# Side-chain chemistry of a nanobody against a putative restriction endonuclease domain

A surface that mixes hydrophobic and charged side chains poses a chemical problem: a binder must cover the former without stranding the latter away from water. The target here, a putative restriction endonuclease domain-containing protein from Cytophagales, presented such a site across helices, strands and loops. All structures and binding effects, however plausible, were computed rather than measured.

Target: MPTPVTSLTDLNLNNTYSYADYLTWQFTEVVELLRGKIMRRMGAPTDRHQALLGDLHAHFHTHLRRQACQVRIAPYDVRLPKPGRTADAAIYTVVLPDLCVICDPGKIEPRGCLGAPDLIIEIVSPRTAARDWKDKFDLYEEAGVLEYWIVLPQDNDISVFVLDETTARYRLVGEYAGPGPIPCRTLPGLNLNWADIFSENPA

Starting nanobody: QVQLVESGGGLVQPGGRLRLSCAASGFTSTFVFFQWYRQSPGTERELVAAIVLNLGLTDYGDSVKGRFTISRDNAKTTVYLEMNSLKPEDTATYYCSADDSGGDYWGRGTQVTVSS

Here is the predicted structure of the unmutated complex.
């Protein structure tokens, strides 16, 4: 029996790890794998992070009742394999987005999502390095996540990126920093307003 | 075609201040990561500061924290490096760099010399 890894400090952060390796880890730190490299989620989320996430989730959950698309919130493993490489030992990207929407039920498994969700929403933490946001942006673009929202709590702002299928590049389709509707391309019937999130959870 | 042009370098005394600018154009991505690097002869390039242009999120190298500030203009076409409390160790060629998902792009560099 291989010895479980019980401390993050026992891992060489320069190594490349697979999801098969990830499954053997028995430590409490939340980590992600970006193209096989460990990315550490530092510290617990703030109260305000949880309040914003809670309100976002409630709006998505209520809208999605009895519909094919499903919403999930962290901690929730999202595996982003290369095409045709879905064995655990062949998966090198595992992320835990704050919120995701999955419209293909075939991607939902007991251990989380296998394949790109239709929508990912992430709430910026001051403990996350600036480079990590660029790396995640590029990763979700490459993986084919159709819609990506970045919530910036200190500016009460949501930036929405939509994947242009002809170029395979994200386009910024809106920045929502004040009162008004926040359209969701993944869920056109969703009735979400900036105030529902930010006026209920002031900075 | 991405183009990056640095300016603002020069000679300054220890304790002095300088402001570097990087004028940028031609990006293909809507999400751009900018960096300032520096290099002295015979050394590897060292990260000085970075900014996610869309979000205004910043990072700094340990040797410059509290002394240097990276920022952007409102049009998001120019990135600045405000350098305060300059030391002889800050003497280097400073390069601005952008990661545009289509590749890494570099400016020509601007010389900063801190000398008494």
């Amino acid at each position: 029996m291989p010895t479980p890894v019980t401390s993050l400090t026992d891992l060489n952060l320069n190594n490349t790890y697979s999801y098969a390796d990830y499954l053997t880890w028995q430590f409490t730190e939340v980590v992600e794998l970006l193209r096989g490299k460990i990315m550490r989620r530092m510290g617990a989320p703030t109260d305000r992070h949880q309040a914003l996430l809670g309100d976002l989730h409630a709006h998505f959950h209520t809208h999605l009742r009895r519909q094919a698309c499903q919403v999930r919130i962290a901690p929730y493993d999202v595996r982003l394999p290369k095409p045709g490489r879905t064995a655990d030992a062949a998966i090198y990207t595992v992320v835990l987005p704050d919120l995701c929407v999955i419209c293909d039920p075939g991607k939902i498994e007991p251990r989380g999502c296998l394949g790109a969700p239709d929508l990912i929403i992430e709430i910026v933490s001051p403990r996350t390095a600036a480079r990590d946001w660029k790396d995640k942006f590029d990763l979700y673009e490459e993986a084919g996540v159709l819609e990506y929202w970045i919530v910036l709590p200190q500016d009460n702002d949501i930036s929405v990126f939509v994947l242009d299928e002809t170029t395979a590049r994200y386009r910024l389709v809106g920045e929502y920093a004040g009162p008004g509707p926040i359209p969701c391309r993944t869920l056109p019937g969703l009735n979400l307003n900036w105030a529902d999130i930010f006026s209920e959870n002031p900075a | 075609q991405v183009q990056l042009v640095e300016s603002g370098g020069g000679l300054v005394q220890p304790g002095g201040r300088l402001r570097l600018s990087c004028a940028a154009s031609g990006f293909t991505s809507t999400f751009v990561f900018f960096q300032w690097y520096r290099q002295s002869p015979g050394t590897e390039r060292e990260l000085v500061a970075a900014i996610v242009l869309n979000l205004g999120l910043t990072d700094y190298g340990d040797s410059v924290k509290g002394r240097f500030t990276i920022s952007r203009d409102n049009a998001k076409t120019t990135v600045y490096l405000e350098m305060n409390s300059l030391k002889p160790e800050d003497t280097a060629t400073y390069y601005c760099s952008a990661d545009d998902s289509g590749g890494d792009y570099w400016g020509r560099g601007t010389q900063v010399t801190v000398s008494s």

Numbering runs sequentially along each chain, not by an antibody scheme. Mutated residues belong to the binder and their contact partners to the target. Each variant was built on and compared with the template, the best design so far.

## 1. Positions 57 and 59

In CDR2, leucine 57 to isoleucine accompanied aspartate 59 to glycine. Leu57 had touched target Val124 and Trp133, and Asp59 had touched Ala129 and Ala130. Predicted binding deteriorated sharply. No reliable complex emerged, leaving the cause unresolved.

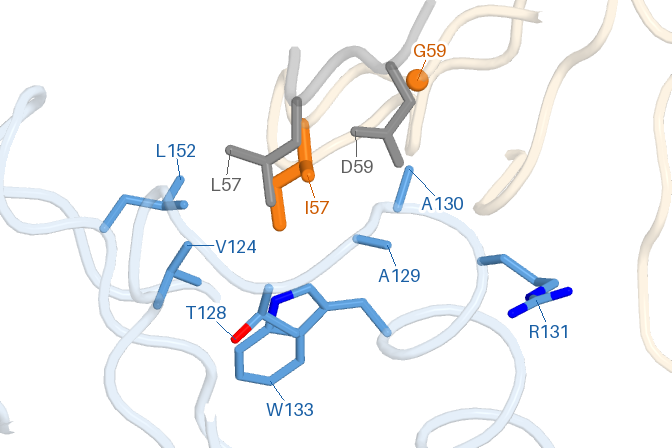
Leucine 57 to isoleucine and aspartate 59 to glycine near Val124, Ala130 and Trp133, with old side chains gray, new ones orange and target residues blue. Throughout, dashed lines are the polar contacts of just the one model drawn; the text goes by what most predictions agree on, which may be fewer bonds.

## 2. Positions 59 and 99

Aspartate 59 to glycine was paired with aspartate 99 to asparagine. CDR3's Asp99 had rested against target Lys134, near the like-charged Asp138. The modelled variant appeared far worse at binding and could not be placed confidently. Glycine 59, common to both variants, may have loosened the backbone, but was never tested alone.

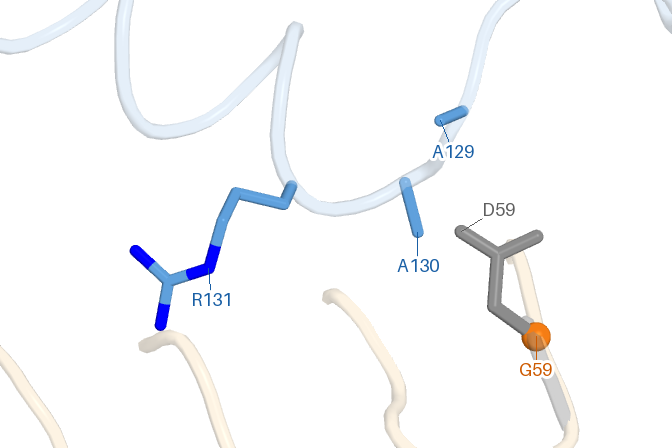
Aspartate 59 to glycine, overlaid on the earlier pose, beside target Ala129, Ala130 and Arg131.

## 3. Position 52

Valine 52 to leucine altered a CDR2 contact with target Ala130. Binding was expected to increase, and this variant became the template. Leu52 met Trp133 and Lys134, suggesting that its extra carbon reached further along the helix.

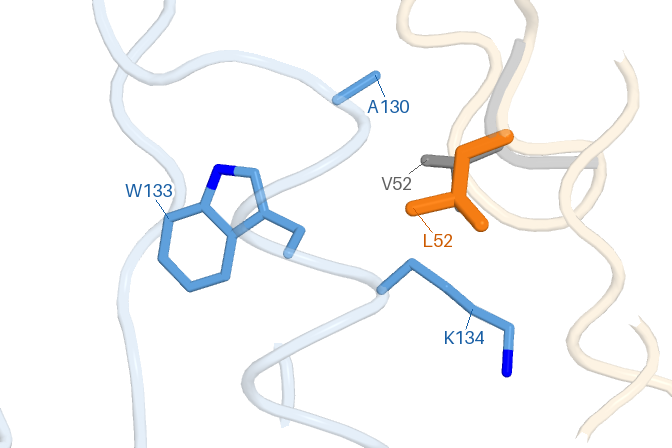
Valine 52 to leucine beside target Ala130, Trp133 and Lys134.

## 4. Position 55

Leucine 55 to phenylalanine enlarged a CDR2 residue lying against target Ile150. The prediction was a much poorer binder. Phe55 added Leu152, but binder Leu52 and Leu57 both lost Trp133, and Leu57 also lost Ala130. The ring probably displaced the loop.

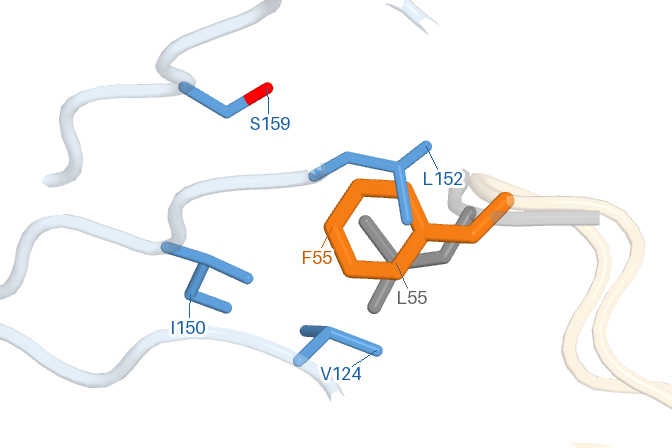
Leucine 55 to phenylalanine near target Ile150 and Leu152.

## 5. Positions 31 and 33

In CDR1, phenylalanine 31 to methionine accompanied phenylalanine 33 to tyrosine. Phe31 had contacted target Lys134, Phe137, Ile150 and Phe161, and Phe33 had covered Ala130, Arg131 and Lys134. Predicted binding improved, and both mutations entered the template.

Met31 retained the two aromatic partners and hydrogen-bonded through its backbone to Lys134, while Tyr33 kept its predecessor's contacts. Binder Thr30 and Asp59 gained hydrogen bonds to the target backbone, although CDR3 lost several of its own. Flexible methionine may have let the loop settle, but neither mutation could be credited separately.

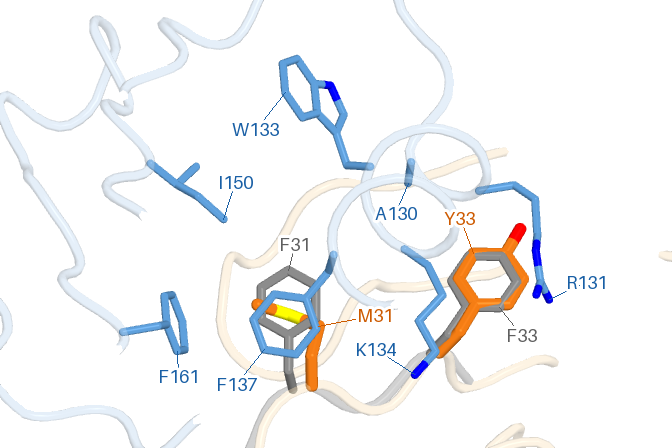
Phenylalanine 31 to methionine and phenylalanine 33 to tyrosine near target Arg131, Lys134, Phe137 and Phe161.

## 6. Position 29

Serine 29 to glutamine lengthened a CDR1 residue that grazed target Lys134. In the model, binding appeared essentially unchanged, and the template stood. Gln29 only brushed Phe137, Glu141 and Arg169. Binder Ser101 regained hydrogen bonds while Thr30 lost one, perhaps an even trade.

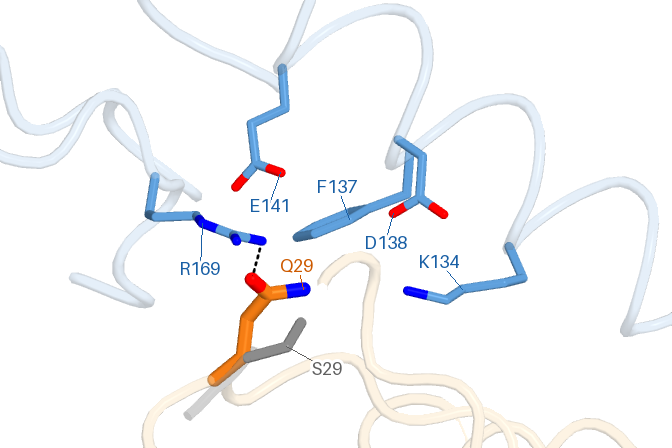
Serine 29 to glutamine near target Lys134, Phe137, Glu141 and Arg169.

## 7. Positions 33 and 58

Tyrosine 33 to threonine was combined with threonine 58 to valine. Tyr33 had spanned target Ala130, Arg131 and Lys134, whereas Thr58 skimmed Ala130. Binding was expected to fall steeply. Thr33 scarcely reached Lys134, Val58 had no stable partner, and binder Asp59 and Asp99 lost their bonds to Arg131. Removing the ring plausibly left that helix unsupported.

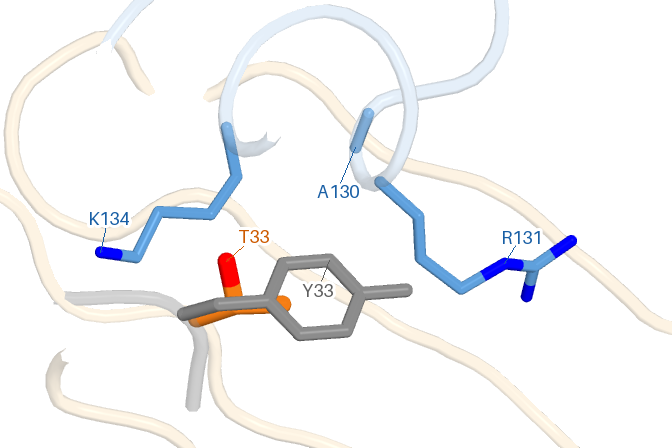
Tyrosine 33 to threonine beside target Ala130, Arg131 and Lys134.

## 8. Positions 33 and 52

Tyrosine 33 to glutamate and leucine 52 to glutamate replaced residues covering the target helix from Ala130 to Lys134. A far weaker binder was predicted, with no dependable pose. Despite the nearby positive charges, carboxylates presumably could not replace hydrophobic packing.

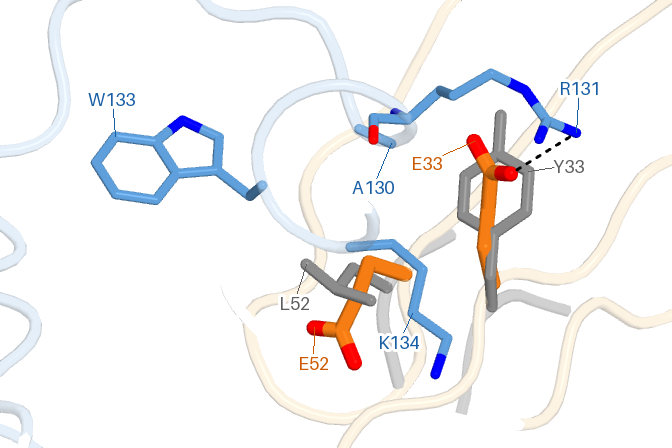
Tyrosine 33 to glutamate and leucine 52 to glutamate near target Arg131, Trp133 and Lys134.

## 9. Positions 29 and 57

Serine 29 to glutamate accompanied leucine 57 to histidine. Ser29 had lain just within reach of target Lys134, and Leu57 against Val124, Ala130 and Trp133. Predicted binding deteriorated markedly. Glu29 formed a salt bridge with Lys134 but approached the like-charged Asp138. His57 gained Pro126 and a hydrogen bond to Thr128's backbone but lost Trp133. Either drawback might have outweighed the new bonds.

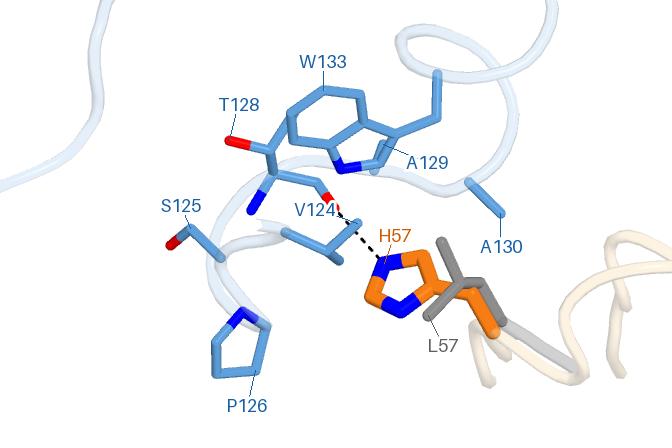
Leucine 57 to histidine near target Val124, Pro126, Thr128 and Trp133.

## 10. Position 58

Threonine 58 to valine, alone this time, altered a glancing contact with target Ala130. The model suggested neither gain nor loss, and the template was retained. Val58 remained peripheral, implicating the tyrosine replacement in variant 7.

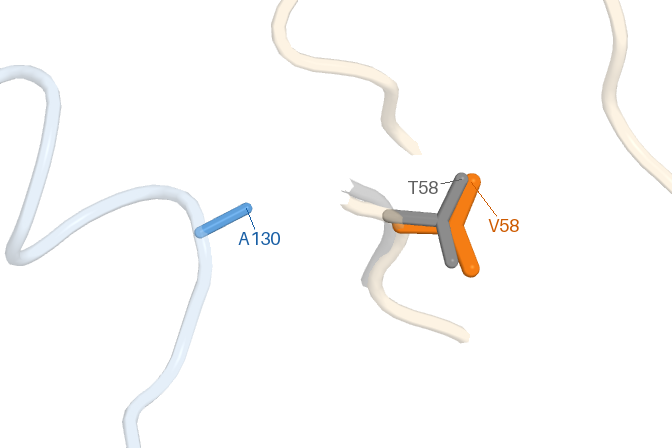
Threonine 58 to valine beside target Ala130.

## 11. Positions 30 and 99

Threonine 30 to aspartate joined aspartate 99 to glutamate. Thr30 had touched target Phe161 and Leu172 and hydrogen-bonded to Tyr170's backbone, while Asp99 formed a salt bridge with Arg131. Binding was expected to stay level, so neither mutation was kept. Glu99 preserved the bridge, and Asp30 lost Phe161 but bonded to Leu172's backbone, apparently an equivalent arrangement.

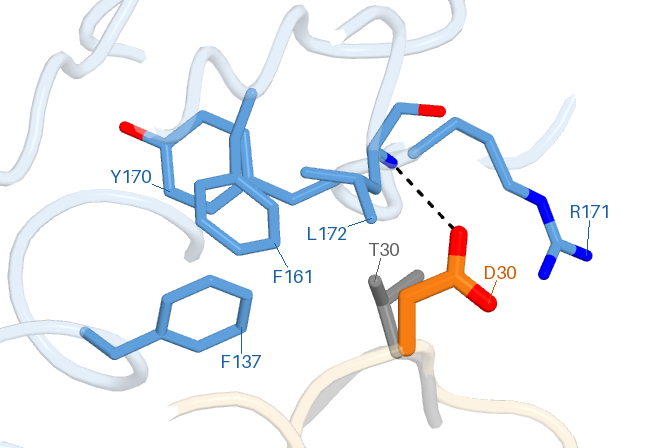
Threonine 30 to aspartate near target Phe161, Tyr170 and Leu172.

## 12. Positions 55 and 57

Leucine 55 to valine and leucine 57 to valine shortened two side chains. Leu55 had contacted target Ile150 and Leu152, and Leu57 had contacted Val124, Ala130 and Trp133. The variant was predicted to be a much poorer binder. Val55 shifted to Phe161, Val57 lost Trp133, and binder Asp59 lost its bond to Arg131. Valine probably lacked the necessary reach at one or both positions.

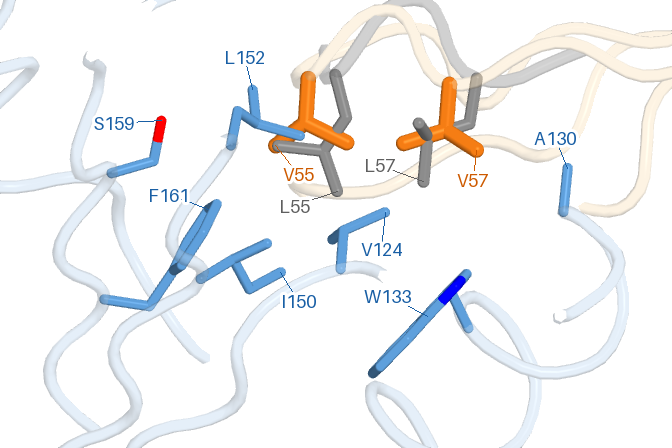
Leucine 55 to valine and leucine 57 to valine near target Trp133, Ile150 and Phe161.

## 13. Positions 30 and 54

Threonine 30 to proline accompanied asparagine 54 to leucine. Thr30 had engaged target Phe161, Tyr170 and Leu172, while CDR2's Asn54 had no consistent partner. Predicted binding improved, and the pair joined the template.

Pro30 nestled against Phe137, Phe161, Tyr170 and Leu172, Leu54 met Phe161 and Leu172, and binder Ser101 regained hydrogen bonds to Lys134 and Asp138. Together, the mutations probably buried more of this hydrophobic patch, repaying the loss of threonine's hydrogen bond.

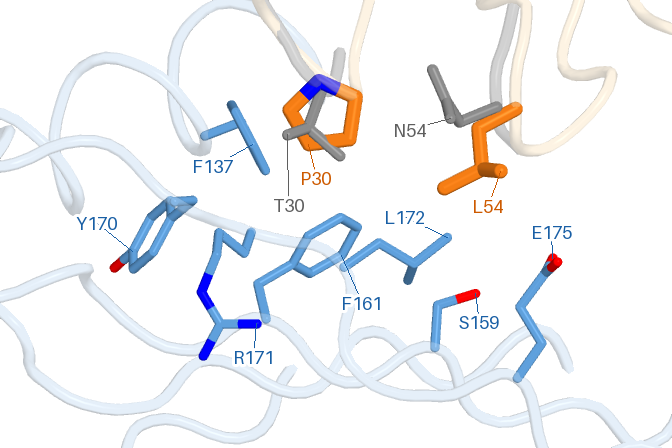
Threonine 30 to proline and asparagine 54 to leucine near target Phe137, Phe161, Tyr170 and Leu172.

## 14. Positions 31 and 33

Methionine 31 to glutamine was paired with tyrosine 33 to aspartate. Met31 had lain against target Phe137 and Phe161, and Tyr33 along Ala130, Arg131 and Lys134. Modelled binding appeared far worse, and no credible complex was obtained. Burying these polar groups would probably have been costly.

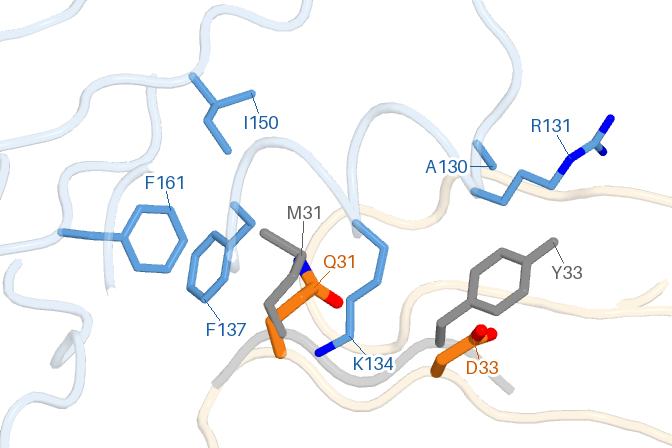
Methionine 31 to glutamine and tyrosine 33 to aspartate near target Arg131, Lys134, Phe137 and Phe161.

## 15. Position 52

Leucine 52 to phenylalanine enlarged the residue facing target Trp133 and Lys134. Binding was expected to decrease greatly. Phe52 kept both partners, but binder Pro30 lost Phe137 and Met31 lost its hydrogen bond to Lys134. The ring may have pushed CDR1 aside in a space that valine had underfilled.

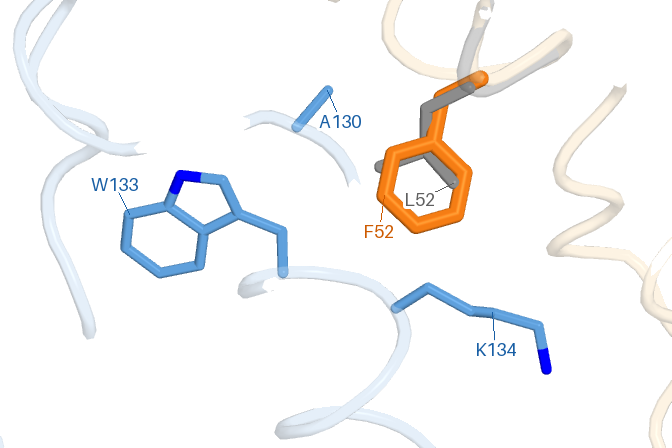
Leucine 52 to phenylalanine beside target Trp133 and Lys134.

## 16. Positions 55 and 58

Leucine 55 to glycine accompanied threonine 58 to aspartate. Leu55 had rested on target Ile150, and Thr58 had grazed Ala130. A far poorer binder was predicted. Gly55 only skirted Leu152 and Asp155, and Asp58 stayed marginal. Despite gains elsewhere, binder Met31 lost Phe161 and Asp59 lost Ala130 and Arg131. Removing leucine may have unseated CDR2, although the added charge could also have contributed.

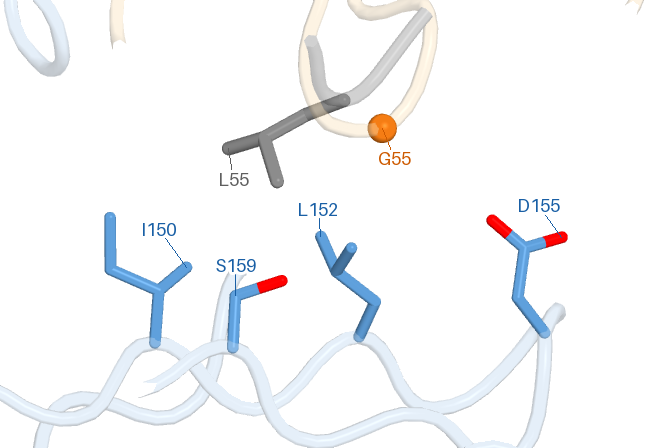
Leucine 55 to glycine near target Ile150, Leu152 and Asp155.

## What the predictions favored

Variant 13 was best overall, with a confidently modelled interface and far better predicted binding than the start. It carried Pro30, Met31, Tyr33, Leu52 and Leu54.

Final nanobody: QVQLVESGGGLVQPGGRLRLSCAASGFTSPMVYFQWYRQSPGTERELVAAILLLLGLTDYGDSVKGRFTISRDNAKTTVYLEMNSLKPEDTATYYCSADDSGGDYWGRGTQVTVSS

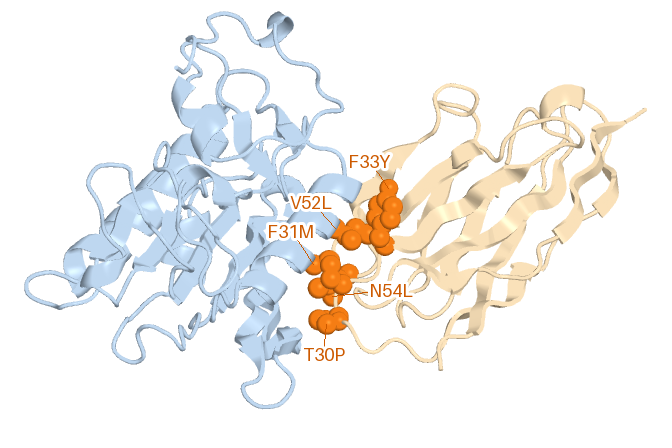
The final complex, with the target pale blue, the binder pale orange and side chains differing from the start as orange spheres.

The predictions favored closely sized hydrophobic side chains. Binder Pro30, Met31 and Leu54 covered the patch around target Phe137, Phe161 and Leu172. Position 33 favored an aromatic ring along target Ala130, Arg131 and Lys134. Leucine suited positions 52 and 57 against target Trp133, and position 55 against Ile150.

Polar contacts complemented this core: binder Asp59 bonded to the target backbone at Ala130 and Arg131, Asp99 paired with Arg131, and Ser101 bonded to Lys134 and Asp138. Glutamine 29 and valine 58 were tolerated without predicted benefit.

The models argued against phenylalanine at 52 or 55 and a small residue at 33. Less certainly, because these mutations came in pairs, they disfavored shortening leucine 55 or 57, glycine at 59, and polar or charged replacements within the hydrophobic core.